Interviewer: What chemical problem does this site on a bacterial kinase pose?

Designer: Its helices and loops mix greasy side chains with charged ones and exposed backbone. A binder has to cover the nonpolar parts without stranding polar groups. None of these binders has been made or assayed, so structures and outcomes alike are computed.

Interviewer: The target sequence is: MSTSCSVHLIYGPQGAGKTTHARALAARTGGVRFSIDEWMVTLYGPDLPETPDLAWVLQRVGRCHEQIWSLTRDLLQQGTPVILDLGFMRAEDRRAARQRAEACGAHPTFHFVDAPVGERRARVLRRNEDRGETFSLVVPPALFDFMETQYEPPSPAERAEAHGAAHA

The starting design, a 77-residue helical minibinder, is: RLERILREISEILREALEYIRRHPGASKREIKAAALNVIYLQYEGVHHLLEDDPDFVAEINELFNEFVREVNEHLAR

Here is the predicted structure of the unmutated complex.
């Protein structure tokens, strides 16, 4: 069995500050951060097909997950902490991530990142106006509202396990 | 319930086109990436509701196809 394995799983609703939290954690631990949203946009945005269907999207999400977990395993074997910002919108996603981290020999730490909805919405709308590196990650107001209805917040048991974080 | 989701997706796509069109200095790469991000997040948000209803998935795919067509028309300008 290799040395101590540190996997940090970041989750929370849109606009909560997950990216800021994950970057700060990576800086403090010397760990490597992975963000599936950034990977999808960078790897597959240029290849946007004329007919993007569910299967096309889910297959590529799956490829990102498999590669990220493969890299995570390698990094953990070298003693490098890993910070995963992979969405985790639903409890079943979080359970699956725990199982994968354990299969890599890690005991994962969940970080629930949250902030009041009005503050989160304002951050997202402000970010949408930024032409810089965040343009490709735009979340229109209607999409924000939609994602709020689909997000499965942590159960009391999950909250007891997770590290809480203030908004950035 | 499913009809409301279709209306919400349509509204999201309309707003996304607005953001894309109001930022004319964005590169083709950035615009295609933003379009993918909008589509990807909607599928991530609802795929658990859709896997058992292929007709409903087909309707959503049609909305996304029209959205991409409009993005490509914008890029051709």

What does the first trial, E8D/I31S/N37P, do?

Designer: It is predicted to bind far more weakly. In helix 2, binder N37 touches target V41 and L137 and hydrogen-bonds to the V138 backbone; proline keeps only L137. Binder D8 still meets target F146, while S31 loses a faint contact with target F135. Proline, which disrupts helices and cannot donate that bond, is my suspect, but the mutations come together. We keep the parent, our best design so far.

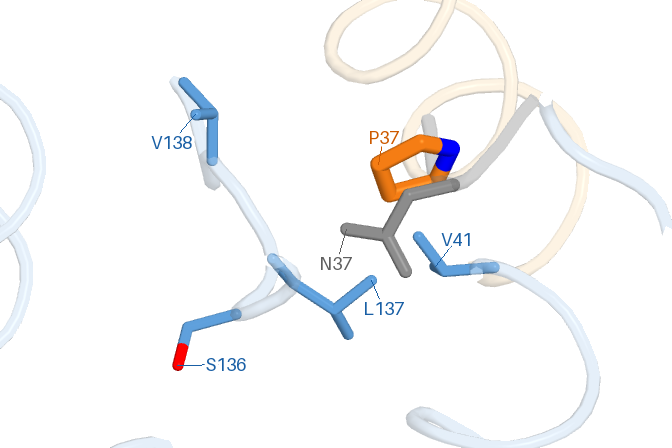
N37P near target V41, L137 and V138, with the old side chain gray, the new one orange and target residues blue. The close-ups each come from a single predicted structure, whose polar contacts are dashed; the text counts only contacts that most of the models share.

Interviewer: What about E8R/A35L/F64E?

Designer: That ranks worse, and the binder sits differently. Its L35 rests against target P52. Its E64 hydrogen-bonds to the backbone of target D53 and L54, but lies near D53's negative charge, while its R8 leaves target F146 and approaches positive R90. Repulsion may contribute, though the changed pose obscures the cause.

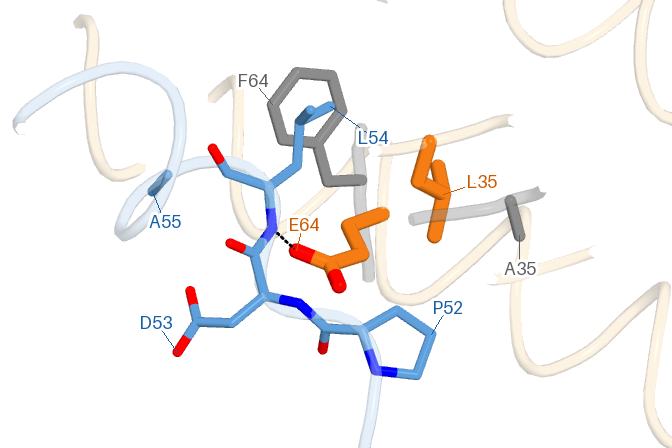
F64E and A35L near target P52, D53 and L54, with the old binder overlaid on the new pose.

Interviewer: And E30Q, in helix 2?

Designer: Predicted binding is about the same. Like glutamate, glutamine lies against target F135, and its backbone still hydrogen-bonds to target S136. Neither contact needs a charge, which may explain the tie. Ties are not carried forward.

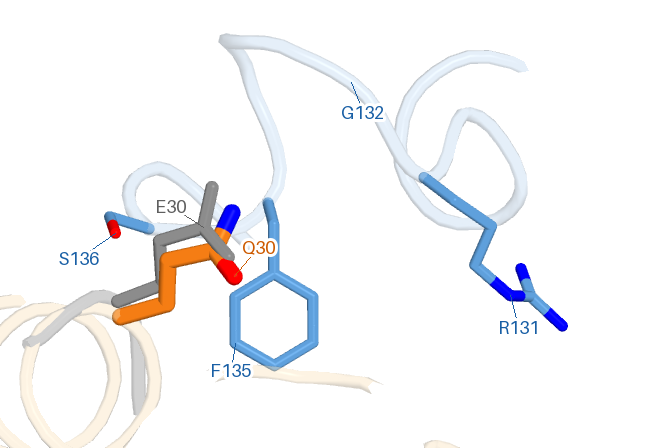
E30Q beside target F135 and S136.

Interviewer: How does N37L/Y40F/H48M fare?

Designer: Predicted binding is weaker. Binder L37 cannot make asparagine's hydrogen bond to the target V138 backbone, and F40 lacks the hydroxyl that bonded to target D37. Binder M48 keeps target R90 and adds E92. Nonpolar contact apparently fails to repay the lost bonds, although no single mutation can be blamed.

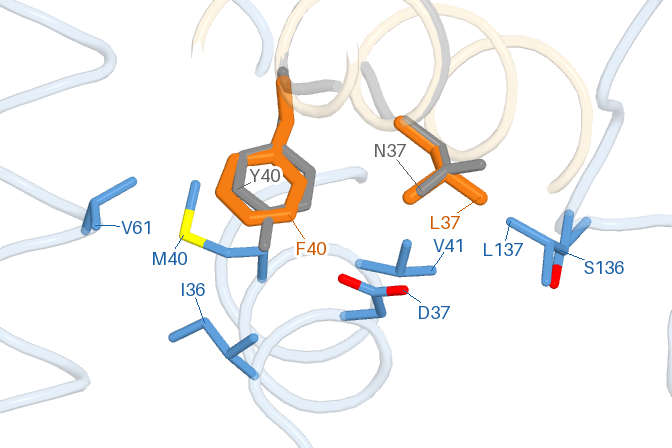
Y40F and N37L among target D37, M40, V41 and L137.

Interviewer: What happens with A26G?

Designer: It ranks about level with the parent. This binder loop residue loses its contact with target F135, and binder E30's backbone bond to target S136 goes too. Both seem dispensable here.

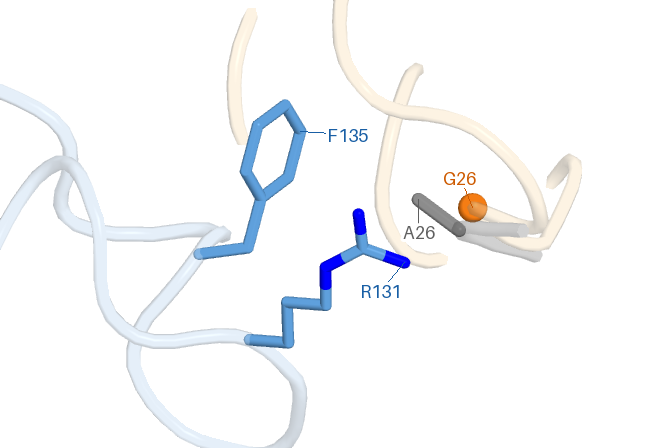
A26G near target R131 and F135.

Interviewer: And L36N, in helix 2?

Designer: The predicted effect is neutral. Leucine nestles among target Y44, G45, L48 and W56. Asparagine loses W56 but hydrogen-bonds to the backbone of Y44 and G45, plausibly trading nonpolar contact for polar contact of similar worth.

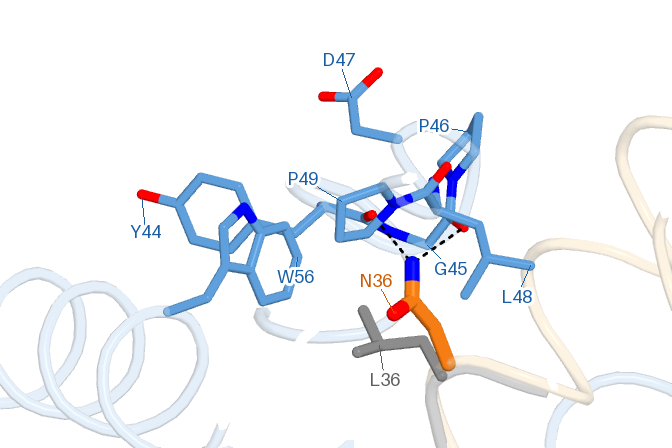
L36N among target Y44, G45, L48 and W56.

Interviewer: What does L41F do?

Designer: It is predicted to bind more weakly, so it is dropped. Binder L41 fits against target L143 and M147. Phenylalanine keeps L143, loses M147 and meets charged D37. I infer that a rigid ring suits this space less well than leucine does.

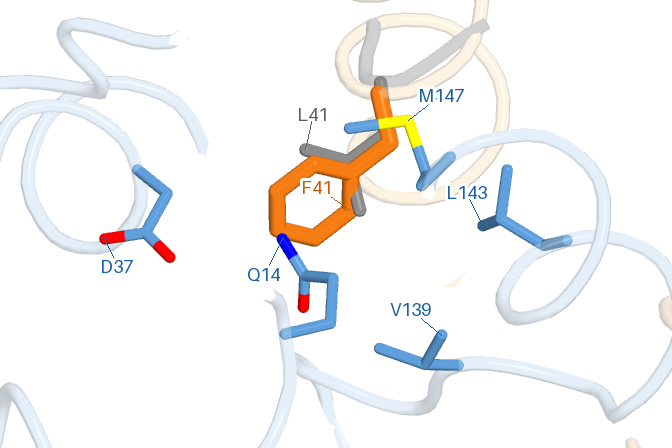
L41F near target D37, L143 and M147.

Interviewer: How about Y40W?

Designer: Predicted binding hardly changes. Tryptophan retains tyrosine's contacts with target M40 and V61, exchanges V57 for I36, and still hydrogen-bonds to target D37. Both are aromatic rings bearing a donor, which could make them interchangeable here.

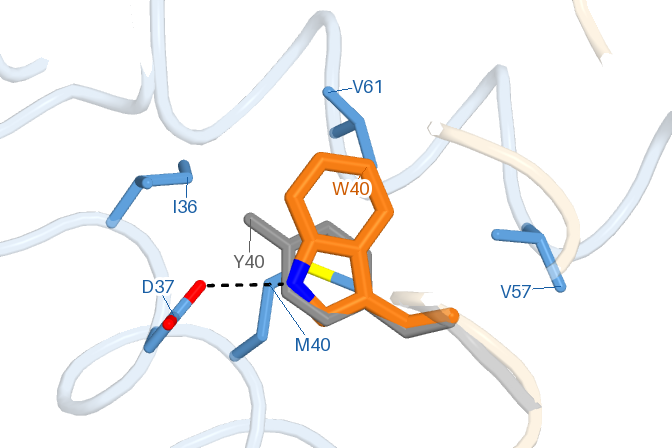
Y40W among target I36, D37, M40 and V61.

Interviewer: Then A33L?

Designer: It ranks about the same. Alanine only grazes target V41, G45 and S136; leucine presses against them and P46. Meanwhile binder E30 loses its backbone bond to target S136. More contact does not automatically improve a design.

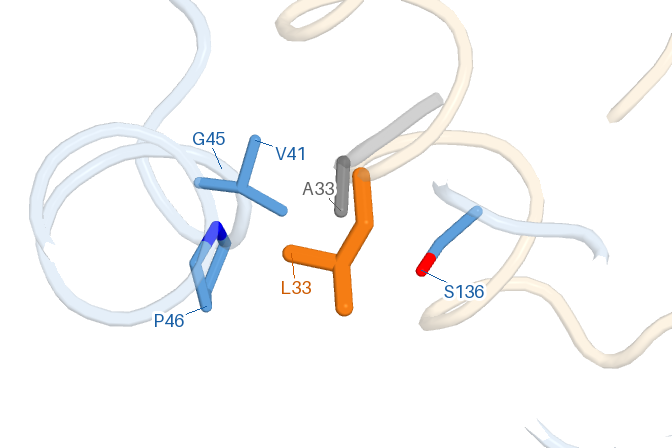
A33L beside target V41, G45, P46 and S136.

Interviewer: What comes of G45L on the binder?

Designer: It is predicted to bind more tightly, and becomes the parent. Glycine, in helix 2, hardly reaches target M147 and Q150. Leucine settles against both, plus M89 and F146. It probably fills a vacancy on a largely nonpolar patch, and leucine also favors a helix more than glycine does. As a lone mutation, it earns the credit.

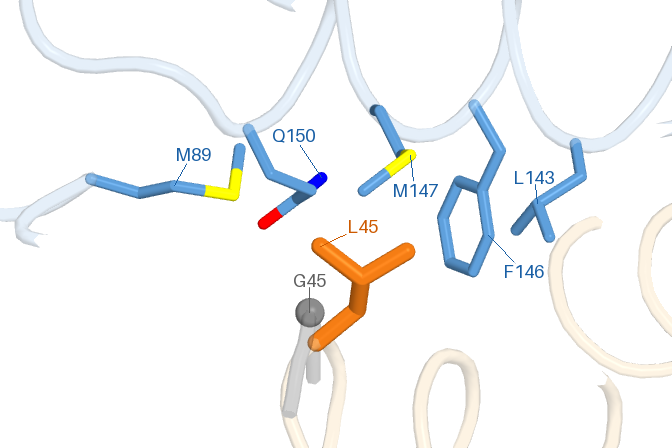
G45L among target M89, F146, M147 and Q150.

Interviewer: On that parent, what does L36E/I39T/Y43L do?

Designer: It ranks far worse, with no reliable bound arrangement, so I cannot describe new contacts. In the parent, binder L36 lies by target L48 and W56, I39 against target P52, and Y43 along target D53, L54 and V57. Adding a charge and shrinking side chains along this mostly greasy stretch could undermine it, but the culprit is unresolved.

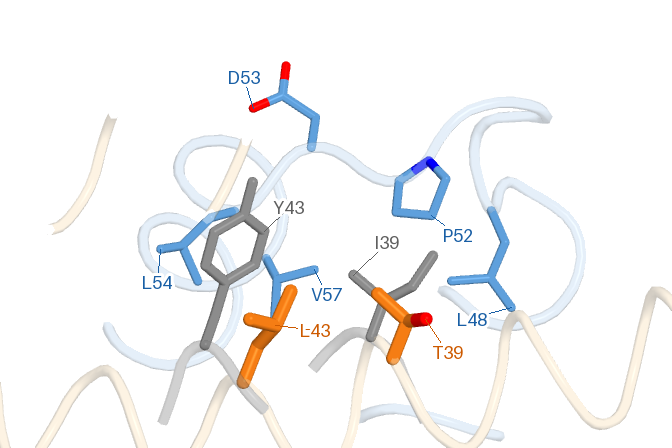
Y43L and I39T near target P52, D53, L54 and V57.

Interviewer: And A26L?

Designer: Predicted binding is essentially unchanged. Leucine touches target F135 just as alanine does. Binder H23 gains a hydrogen bond to target E129, while binder E30 loses its bond to target S136. Together with the glycine result, this suggests size matters little at this loop position.

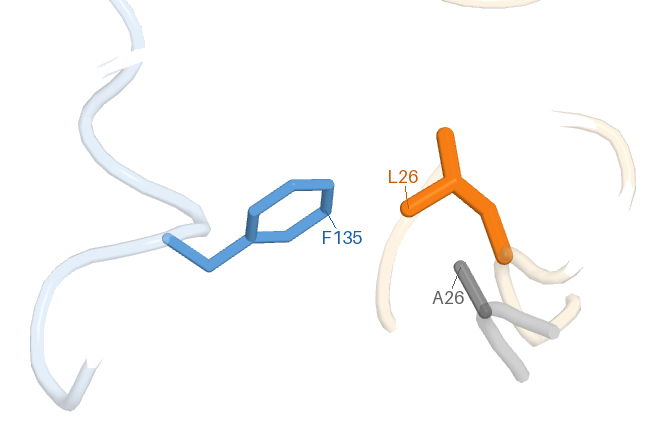
A26L next to target F135.

Interviewer: What about I12T/L36V/N65S?

Designer: The predicted effect is negative, and the parent stays. Binder T12 keeps isoleucine's neighbors, target A142, L143 and F146, but is more polar. Binder V36 no longer reaches target W56, and S65 only skims target T51, which asparagine touched. Thinner packing overall may be responsible. Losing W56 is not a sufficient explanation, since L36N loses it too and ties.

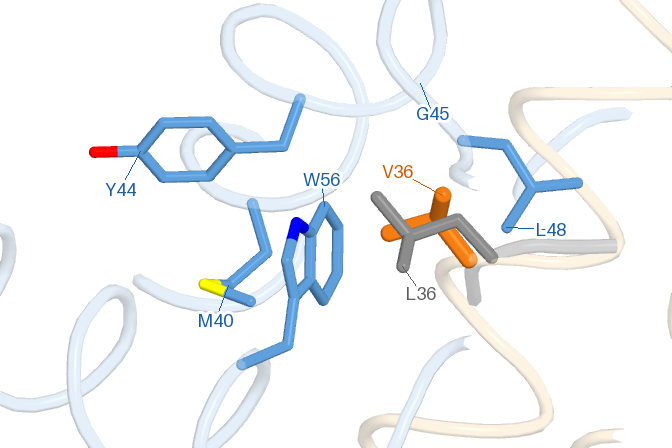
L36V among target Y44, G45, L48 and W56.

Interviewer: How does Y43M compare?

Designer: It ranks alongside the parent. Methionine keeps target L54 and V57, giving up D53 and the hydrogen bond to the L54 backbone. Nonpolar contact seems to be enough at this helix 2 position.

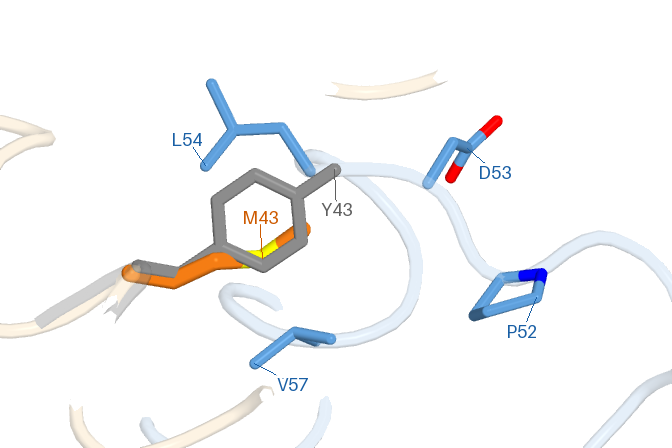
Y43M near target D53, L54 and V57.

Interviewer: What does E8R/P24Y/F64M do?

Designer: Predicted binding is stronger, and all three mutations pass into the new parent. Binder R8, in helix 1, touches target F146 as glutamate did. In the loop, Y24 brushes target R131 where proline had no steady partner, and in helix 3, M64 grazes target P52 much as phenylalanine did. Binder L41 regains target M147, while Y43 loses its bond to the target L54 backbone. These small shifts don't explain the gain. E8R also appears in an earlier variant that ranks worse, so I cannot credit it alone.

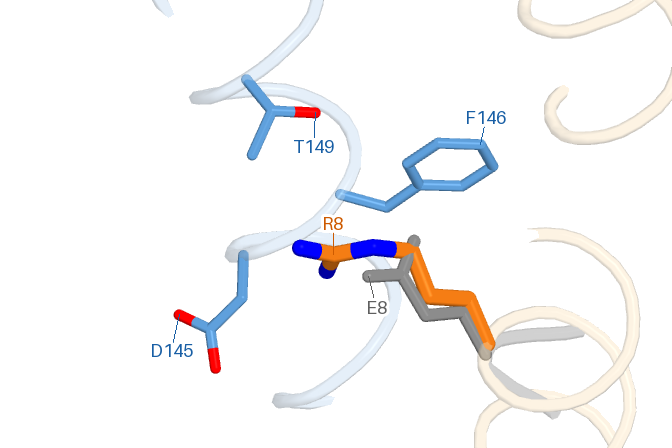
E8R near target D145, F146 and T149.

Interviewer: And I12V?

Designer: The predicted effect is negligible. The shorter valine still meets target A142 and L143 but falls short of F146. That ring has other partners, including binder L45 and V46, which may soften the loss.

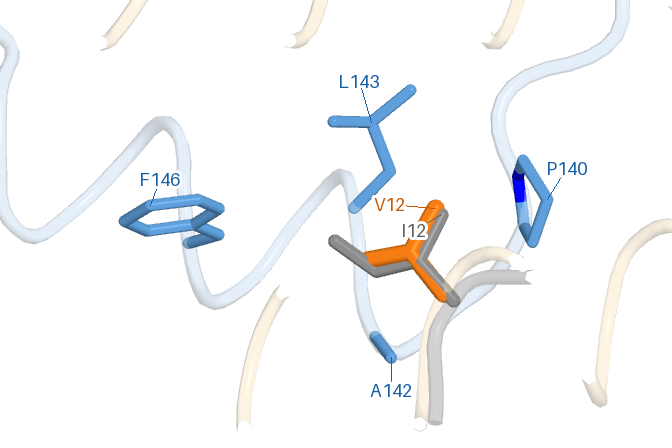
I12V beside target A142, L143 and F146.

Interviewer: What happens with A16L/K32I/L45R?

Designer: Predicted binding is far weaker, and the model cannot place the binder with confidence. In the parent, binder A16 lightly touches target P140, K32 lies against target L48, and L45 occupies the patch around target M89, F146 and M147. Burying arginine's charge there would likely be costly, though crowding by L16 or the change at 32 could also contribute.

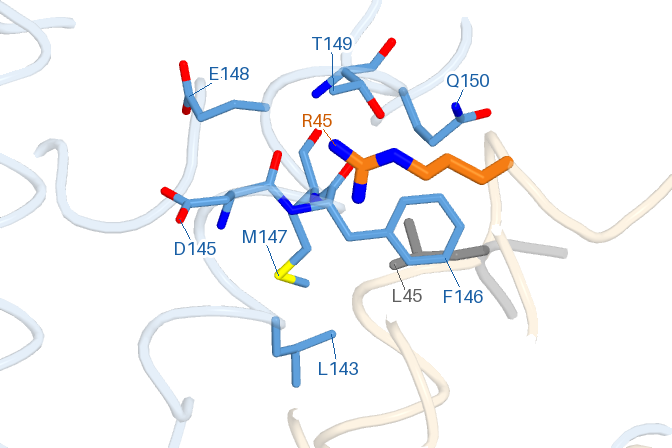
L45R near target F146, M147 and Q150, with the variant overlaid on the earlier design's pose.

Interviewer: How does E30Q fare on the current parent?

Designer: Again it ranks about the same. The contact with target F135 and the backbone bond to target S136 persist, though binder R29 slips off target P46. The charge seems unimportant in either background.

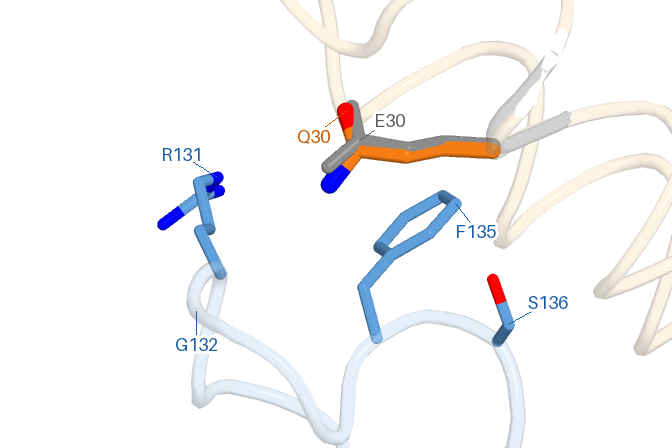
E30Q on the later parent, beside target F135 and S136.

Interviewer: Which design comes out best overall?

Designer: The one carrying E8R/P24Y/G45L/F64M. It ranks far better than the start, and its interface is predicted with confidence.

Its sequence is: RLERILRRISEILREALEYIRRHYGASKREIKAAALNVIYLQYELVHHLLEDDPDFVAEINELMNEFVREVNEHLAR

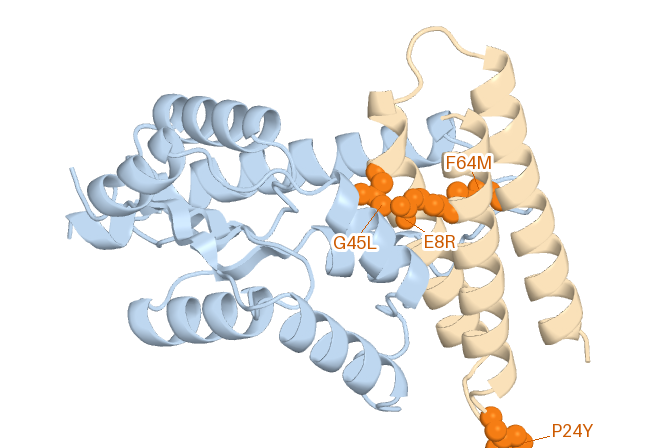
The final complex, with the target pale blue, the binder pale orange and side chains that differ from the start as orange spheres.

Interviewer: So what does this target want from a binder?

Designer: The predictions favor an interface built around helix 2. The clearest preferences are leucine over glycine at binder position 45, against target M89, F146 and M147, and leucine over phenylalanine at 41, against target L143 and M147. Binder 40 accepts tyrosine or tryptophan, each donating a hydrogen bond to target D37. Asparagine at binder 37 bonds to the target V138 backbone and looks worth keeping, though it is only ever changed in combination.

There is more freedom elsewhere on the binder: leucine or asparagine at 36, tyrosine or methionine at 43, isoleucine or valine at 12, and little preference among the residues tried at 26, 30 and 33. R8, Y24 and M64 are favored as a set.

On the less certain evidence of combined mutations, the predictions argue against proline within helix 2, charges at binder 36 or 45, like charges facing each other, and stripping the hydrogen-bond donors from 37 and 40 together.